# Mutating a helical minibinder against a DUF3775 protein

The target was a DUF3775 domain-containing protein from Pseudomonadota, and the sequence used may cover only one domain.

Target sequence: MLDISNAKIAQVIMLSREGKMAEGQLHGFIANLNEDEQASLVAVMWIGREDFDPEDLAEAKRTALAEASAPTEEYLSNQPLLADYLESGLDALGVDVTEAEADVMRR

Starting minibinder, 76 residues: SMTRAERRAARPAWQRVLPVLEAQLDAGIPASEPGALDRKLALRRRVKKAVKGWVRQGYSAEEAERRGKELVRRLN

Modelled complex:
Amino acid sequence: MLDISNAKIAQVIMLSREGKMAEGQLHGFIANLNEDEQASLVAVMWIGREDFDPEDLAEAKRTALAEASAPTEEYLSNQPLLADYLESGLDALGVDVTEAEADVMRR
Amino acid sequence: SMTRAERRAARPAWQRVLPVLEAQLDAGIPASEPGALDRKLALRRRVKKAVKGWVRQGYSAEEAERRGKELVRRLN
């Protein structure tokens, strides 16, 4: 179960794809997520990276909480393919964020 | 057609072996170091790929586990 809304994941994807221009906004957005939201975000990225199978989402979230050695915003903002991994992870989980991405663009 | 329970019973042997190997691998990498997490996950991916390959070649779960433990020792 994801503890983060599709809209928030879509926002991270959008900020990540804007690159250097949005680096501070990406960092701040992730830093302001609560711990469970951050763990869900990391877990989706790992599933997209194929570190975990989609059926192991709960284990991925536990690993994110247990193994956090750096702030999540630092860890994720340093992933050069963050947006691609998040999209692949959502696809593997059967989550469609197309509408949420469109809503984020209109803001 | 197979039921959900029958599919579960036929689940690939590597899914039962991987947690044991991942625990051994993690024990060899200090969790507190910067970048330790990505190193653990990268090595886990290598071990997962190897184990899946051995099971596909016909090795038993026990044989895949023994080979996997040796691989983890070499990676650590």
């Amino acid at each position: 179960m994801l503890d983060i809304s599709n809209a928030k994941i879509a926002q991270v994807i959008m900020l990540s794809r804007e690159g250097k221009m949005a680096e501070g906004q990406l960092h701040g957005f992730i830093a302001n997520l609560n711990e469970d939201e951050q763990a869900s975000l990391v877990a989706v990225m790992w599933i997209g990276r194929e570190d975990f199978d989609p059926e192991d989402l709960a284990e991925a979230k536990r690993t994110a909480l247990a193994e956090a050695s750096a702030p999540t915003e630092e860890y994720l903002s340093n992933q050069p393919l963050l947006a691609d991994y998040l999209e692949s992870g959502l696809d593997a989980l059967g989550v469609d964020v197309t509408e949420a991405e469109a809503d984020v663009m209109r803001r | 057609s197979m039921t959900r329970a029958e599919r579960r019973a036929a689940r690939p042997a590597w899914q039962r072996v991987l947690p044991v190997l991942e625990a051994q691998l993690d024990a060899g990498i200090p969790a507190s170091e910067p970048g330790a997490l990505d190193r653990k996950l990268a090595l886990r991916r290598r071990v997962k790929k190897a184990v899946k390959g051995w099971v596909r070649q016909g090795y038993s779960a026990e044989e895949a586990e023994r080979r996997g433990k040796e691989l983890v020792r070499r990676l650590n």

The target's site centred on an acidic loop running from Glu50 to Asp56, with Phe52 among its carboxylates. Nearby helices supplied Trp46, Arg49, Glu59, Glu67 and Tyr75, and another loop supplied Gln79.

The starting binder met this surface with helix 2. Leu37 and Leu41 lay against target Trp46, while Asp38, Lys40, Arg45 and Lys48 formed salt bridges with target Arg49, Glu67, Asp51 and Asp53, respectively.

Each round mutated the parent, meaning the best binder design so far. All structures and changes in binding came from computation, not experiment.

## Round 1: Leu41→Lys, Lys48→Tyr

With Leu41→Lys and Lys48→Tyr, both in helix 2, predicted affinity was lower. Leu41 had nestled against target Trp46, Asp51 and Phe52, and Lys48 had paired with target Asp53. The variant could not be placed reliably, but a charge among aromatic rings and a lost salt bridge were both plausible costs.

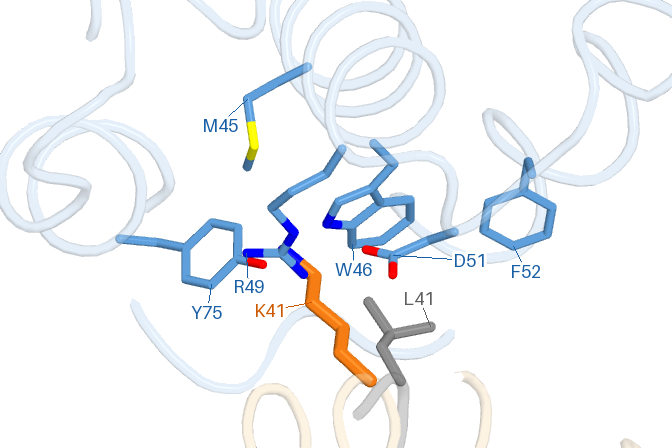
Leu41→Lys overlaid on the parent's pose, with the old side chain gray, the new one orange, and target residues including Trp46 and Phe52 blue. Throughout, dashed lines are the polar contacts of just the one model drawn; the text counts only contacts that most of the models share.

## Round 2: Gln15→Glu, Asp38→Thr

Gln15→Glu with Asp38→Thr gave a poorer predicted binder. Gln15, in helix 1, had only grazed target Asp53 and Glu55, whereas Asp38 had bridged to target Arg49 and hydrogen-bonded to target Tyr75. No dependable pose emerged. Threonine could not have kept the salt bridge, and glutamate may have been repelled by the acidic loop.

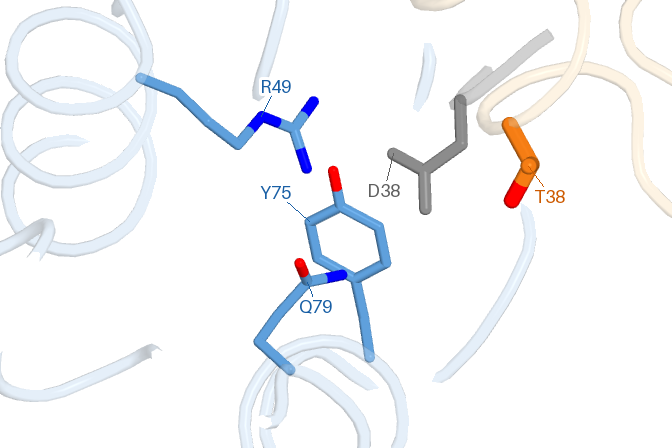
Asp38→Thr overlaid on the parent's pose, beside target Arg49, Tyr75 and Gln79.

## Round 3: Leu37→Met, Asp38→Glu

Leu37→Met and Asp38→Glu were together predicted to be harmless but no better, so the parent stayed. Methionine kept leucine's packing against target Trp46 and Glu67 and also reached target Tyr75, while glutamate reproduced aspartate's contacts. Preserving the hydrophobic and acidic character apparently sufficed.

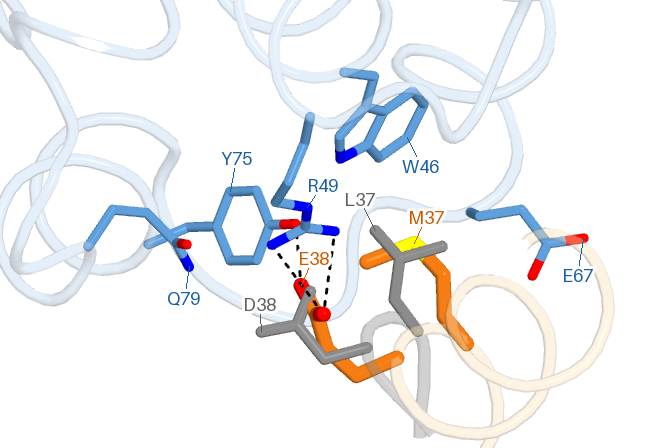
Leu37→Met and Asp38→Glu with target Trp46, Arg49, Glu67 and Tyr75.

## Round 4: Thr3→Ser, Asp38→Glu

Thr3→Ser with Asp38→Glu left predicted affinity about the same, and neither was kept. Binder position 3, in a loop, made no lasting target contact in either form. Glu38 again engaged target Arg49 and Tyr75, suggesting that this pose had room for the longer acid.

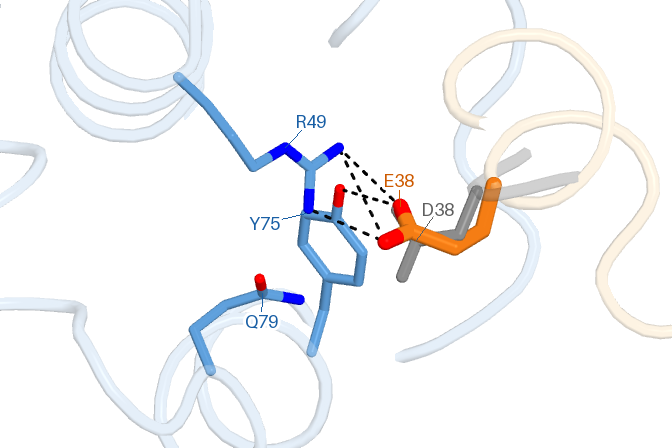
Asp38→Glu beside target Arg49, Tyr75 and Gln79.

## Round 5: Ala42→Thr, Arg45→Gln

Ala42→Thr and Arg45→Gln, both in helix 2, were expected to enhance affinity greatly, and this variant became the parent. Thr42 hydrogen-bonded to target Asp51, where alanine had made no steady contact. Arg45 had paired with that aspartate but sat near the like charge of target Arg49. Gln45 instead packed against target Asp51 and Phe52 and hydrogen-bonded to the target's Asp53 and Glu50 backbone.

The pose also shifted. Binder Arg44 replaced Lys40 as the partner of target Glu67, and Lys48 moved from target Asp53 to target Asp56 and Glu59. New hydrogen bonds, relieved repulsion and rearranged salt bridges may all have contributed.

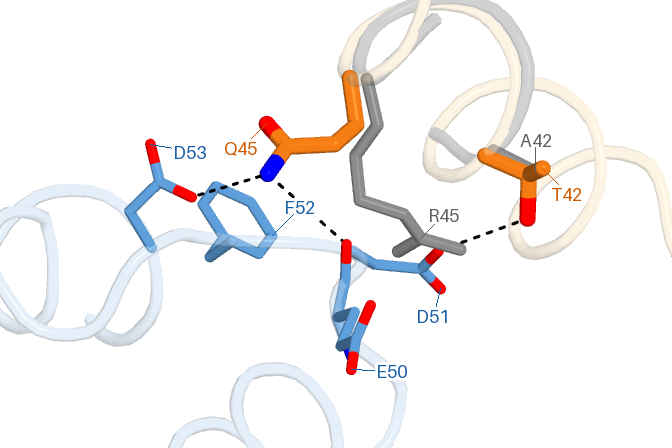
Ala42→Thr and Arg45→Gln beside target Glu50 to Asp53, with the old binder overlaid on the new pose.

## Round 6: Lys48→Met, Gly68→Ala

Lys48→Met with Gly68→Ala was predicted to be very harmful. Methionine made no steady contact where lysine had bridged to target Asp56 and Glu59, and binder position 68, in helix 3, stayed off the interface. The binder shifted, losing the Thr42 hydrogen bond and the Arg44 salt bridge. The missing charge seemed the likelier cause, though it was not tested alone.

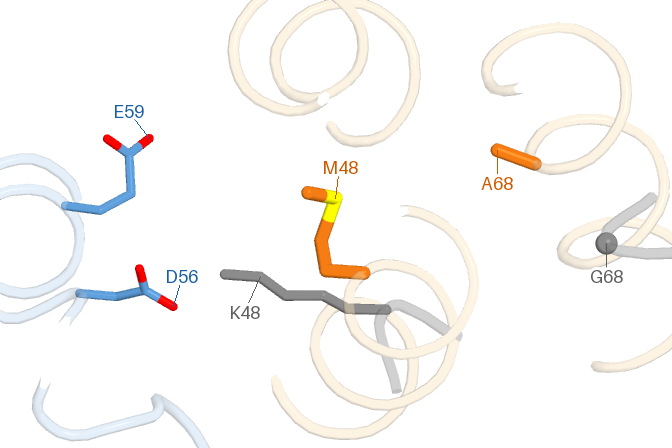
Lys48→Met and Gly68→Ala, with target Asp56 and Glu59.

## Round 7: Asp38→Lys, Lys48→Glu

After Asp38→Lys and Lys48→Glu, predicted affinity was far lower. The complex had no trustworthy arrangement. In the parent's pose, both reversals would probably have turned attraction into repulsion, with Lys38 facing target Arg49 and Glu48 facing target Asp56 and Glu59.

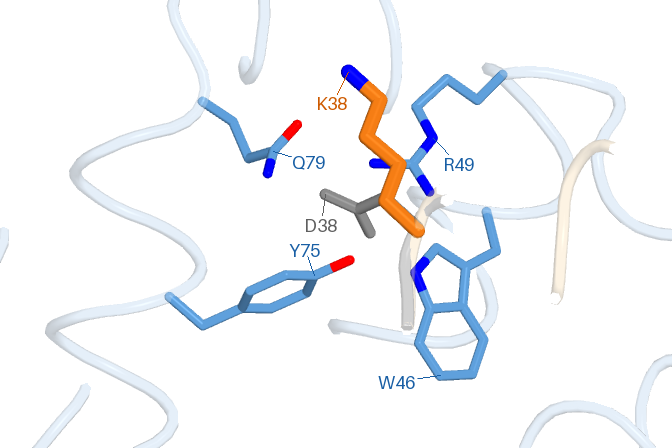
Asp38→Lys overlaid on the parent's pose, near target Arg49 and Tyr75.

## Round 8: Gln45→Arg, Lys48→Met

Combining Gln45→Arg with Lys48→Met produced a much poorer predicted binder. The pair removed glutamine's hydrogen bonds to the target loop and lysine's two salt bridges. With the variant's placement uncertain, their effects could not be separated.

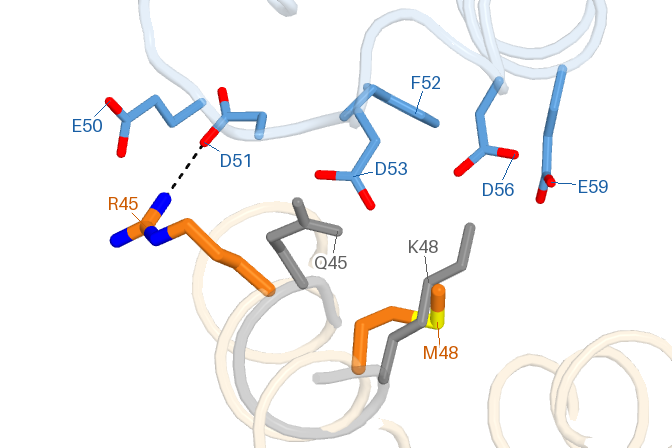
Gln45→Arg and Lys48→Met with target Glu50 to Asp53, Asp56 and Glu59.

## Round 9: Asp38→Glu, Gln45→Arg

Asp38→Glu plus Gln45→Arg was expected to reduce affinity sharply. Glu38 retained aspartate's contacts, while Arg45 traded glutamine's hydrogen bonds for a salt bridge to target Asp51, again close to target Arg49. The pose moved, breaking the links from Thr42 to target Asp51 and from Arg44 to target Glu67. That rearrangement may have been the cost, although glutamate's earlier tolerance need not have held in this parent.

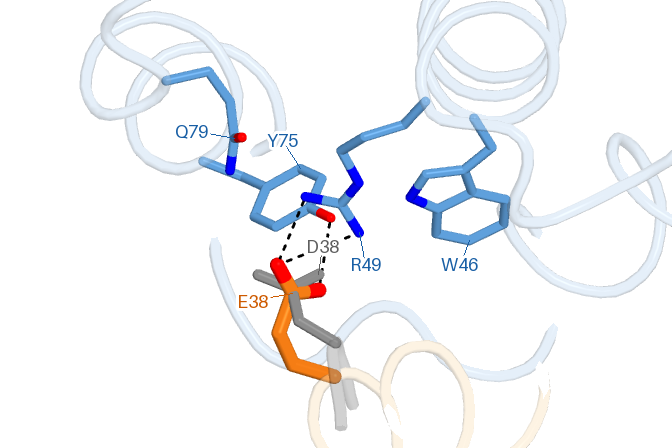
Asp38→Glu with target Trp46, Arg49, Tyr75 and Gln79.

## Round 10: Leu37→Phe, Asp38→Phe

Leu37→Phe and Asp38→Phe were predicted to be severely harmful as a pair. No convincing pose was found. The rings may have crowded the surface around target Trp46 and Tyr75, and Phe38 offered no charge for target Arg49.

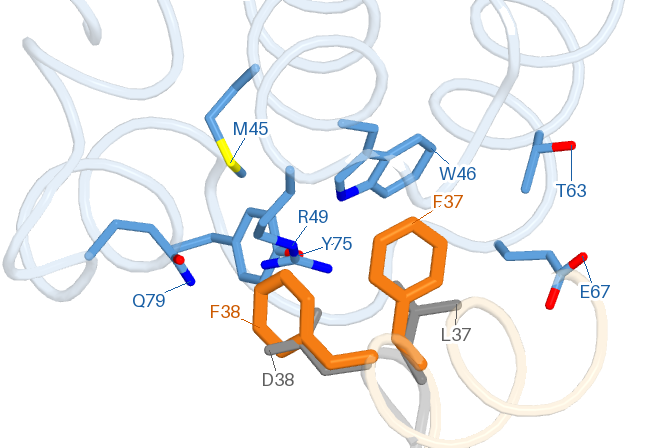
Leu37→Phe and Asp38→Phe overlaid on the parent's pose, near target Trp46, Arg49, Glu67 and Tyr75.

## Round 11: Leu37→Met, Leu41→Pro

With Leu37→Met and Leu41→Pro, predicted affinity fell steeply. Both leucines had rested on target Trp46, and the variant's contacts could not be assigned. Methionine had been tolerated in round 3, so suspicion fell on proline, which disrupts helices and offers less packing surface.

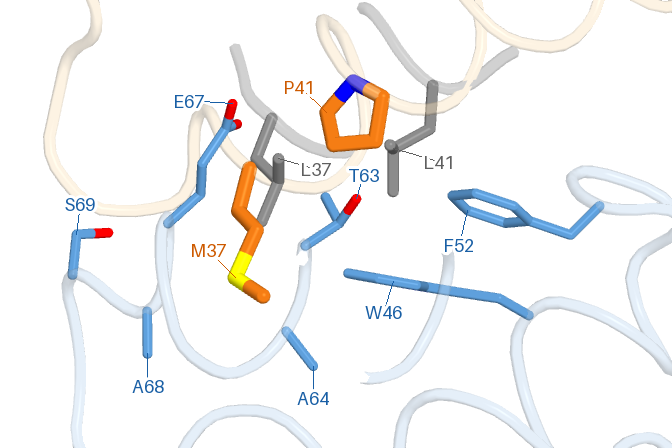
Leu37→Met and Leu41→Pro with target Trp46, Phe52 and Glu67.

## Round 12: Asp38→Tyr, Lys48→Tyr

Asp38→Tyr with Lys48→Tyr made a far poorer predicted binder. Its pose was unresolved, but neutral tyrosines presumably could not replace the salt bridges from Asp38 to target Arg49 and from Lys48 to target Asp56 and Glu59.

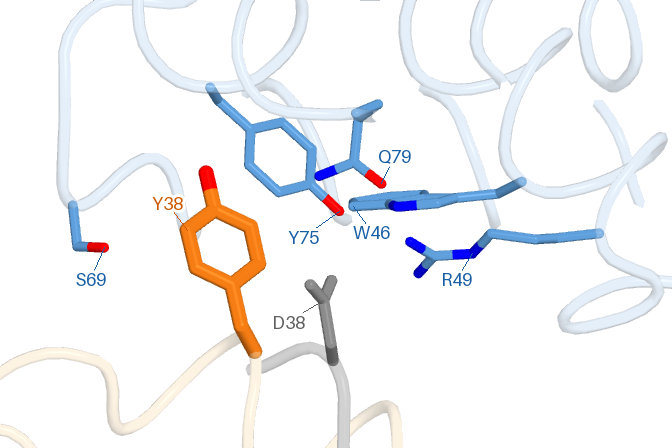
Asp38→Tyr near target Trp46, Arg49, Tyr75 and Gln79.

## Round 13: Gln45→Arg, Lys69→Leu

With Gln45→Arg and Lys69→Leu, predicted affinity was much higher, and both were carried forward. Arg45 gave up glutamine's hydrogen bonds, packed against target Glu50 and paired with target Asp51, still near target Arg49. Binder position 69, in helix 3, had no steady target contact before or after.

In the shifted pose, Arg7 of binder helix 1 lay against target Asp53 and Pro54 and bridged to target Glu55. The Thr42 hydrogen bond was lost, as were the bridges from Arg44 to target Glu67 and Lys48 to target Asp56. Since Gln45→Arg had accompanied large losses in rounds 8 and 9, its own contacts did not explain the gain. Leu69 may have altered how the binder's helices packed, but it was never tested alone.

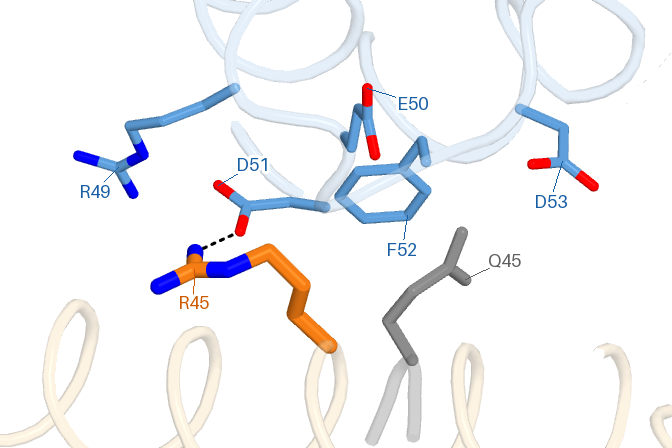
Gln45→Arg beside target Arg49 to Asp53.

## Round 14: Asp38→Glu, Arg44→His

Asp38→Glu and Arg44→His, both in helix 2, were expected to reduce affinity greatly relative to the new parent. Glu38 kept its bonds to target Arg49 and Tyr75 but lost packing against that tyrosine and a hydrogen bond to target Gln79. His44, like arginine, touched the target's Phe52 and Asp51 backbone, yet lacked the salt bridge to target Glu59. Being shorter and mostly neutral, histidine probably suited that role poorly, though either mutation could have mattered.

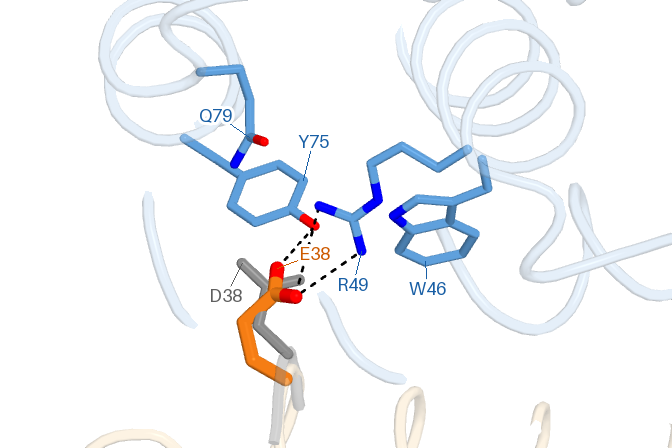
Asp38→Glu among target Trp46, Arg49, Tyr75 and Gln79.

## Round 15: Arg4→Asn, Asp38→His

Arg4→Asn with Asp38→His was predicted to be highly harmful. Arg4, in helix 1, had merely brushed target Glu55, whereas Asp38 had held target Arg49, Tyr75 and Gln79. Neither replacement made a steady contact, and losing the aspartate's network was probably the larger cost.

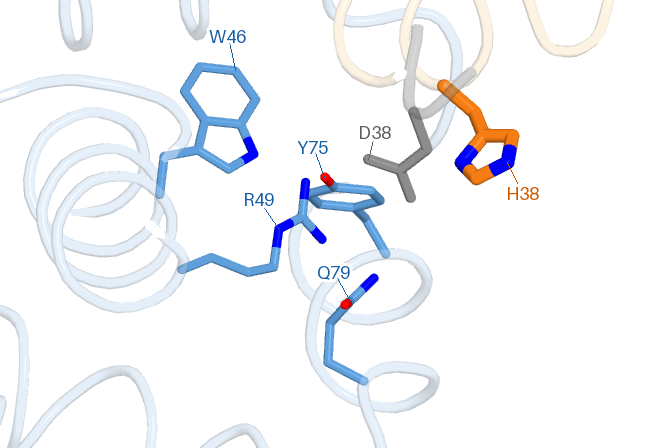
Asp38→His with target Arg49, Tyr75 and Gln79.

## Round 16: Arg7→Asp, Arg44→Tyr

Arg7→Asp and Arg44→Tyr yielded much lower predicted affinity. The variant had no reliable binding geometry. Asp7 would probably have repelled arginine's former partners, target Asp53 and Glu55, and Tyr44 could not have kept the salt bridge to target Glu59.

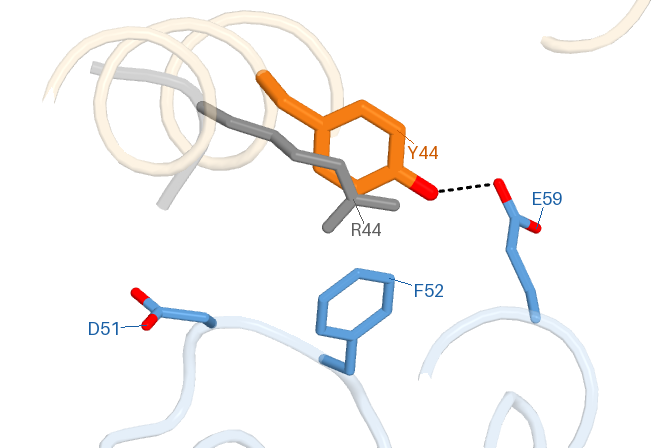
Arg44→Tyr beside target Asp51, Phe52 and Glu59.

## Round 17: Leu41→Lys, Lys49→Asn

Leu41→Lys with Lys49→Asn, both in helix 2, gave a far poorer predicted binder. Leu41 had covered target Trp46 and Phe52, and binder Lys49 had packed and paired with target Glu50. As in round 1, no clear pose emerged, consistent with lysine fitting the aromatic patch badly, although both variants also removed a salt bridge.

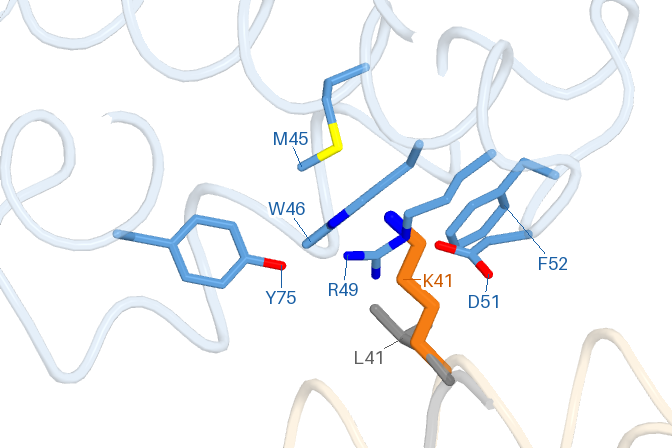
Leu41→Lys overlaid on the parent's pose, near target Trp46, Asp51 and Phe52.

## The best design and what the predictions favor

The round 13 variant was the best overall and a far better predicted binder than the start, with a confidently modelled interface. It differed only by Ala42→Thr and Lys69→Leu, since position 45 had returned to arginine.

Final sequence: SMTRAERRAARPAWQRVLPVLEAQLDAGIPASEPGALDRKLTLRRRVKKAVKGWVRQGYSAEEAERRGLELVRRLN

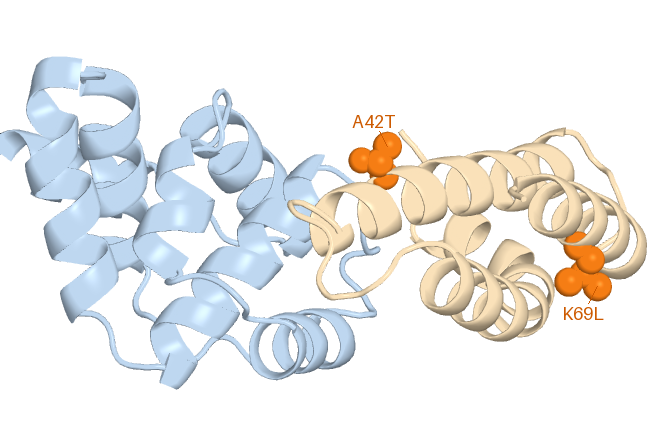
The final complex, with the target pale blue, the binder pale orange, and Ala42→Thr and Lys69→Leu as orange spheres.

The predictions favor an intact helix 2 with aliphatic side chains at binder positions 37 and 41, covering target Trp46 and Phe52. They favor aspartate at position 38, facing target Arg49, Tyr75 and Gln79. Glutamate there was harmless only in the starting background, and every variant without an acid there fared worse.

Around this core, they favor basic binder residues facing the target's acids: Arg7 to Glu55, Arg11 to Asp56, Arg44 to Glu59, Lys48 and Lys52 to Asp53, and Lys49 to Glu50. Binder position 45 can meet target Asp51 with arginine or glutamine, depending on context. Thr42 and Leu69 are worth retaining, though neither held a steady target contact in the final model.

The predictions disfavor lysine or proline at binder position 41, paired aromatic rings at 37 and 38, and removing or reversing the charges at 7, 38, 44, 48 and 49. Because every round changed two residues, each of these single-position preferences remains an inference.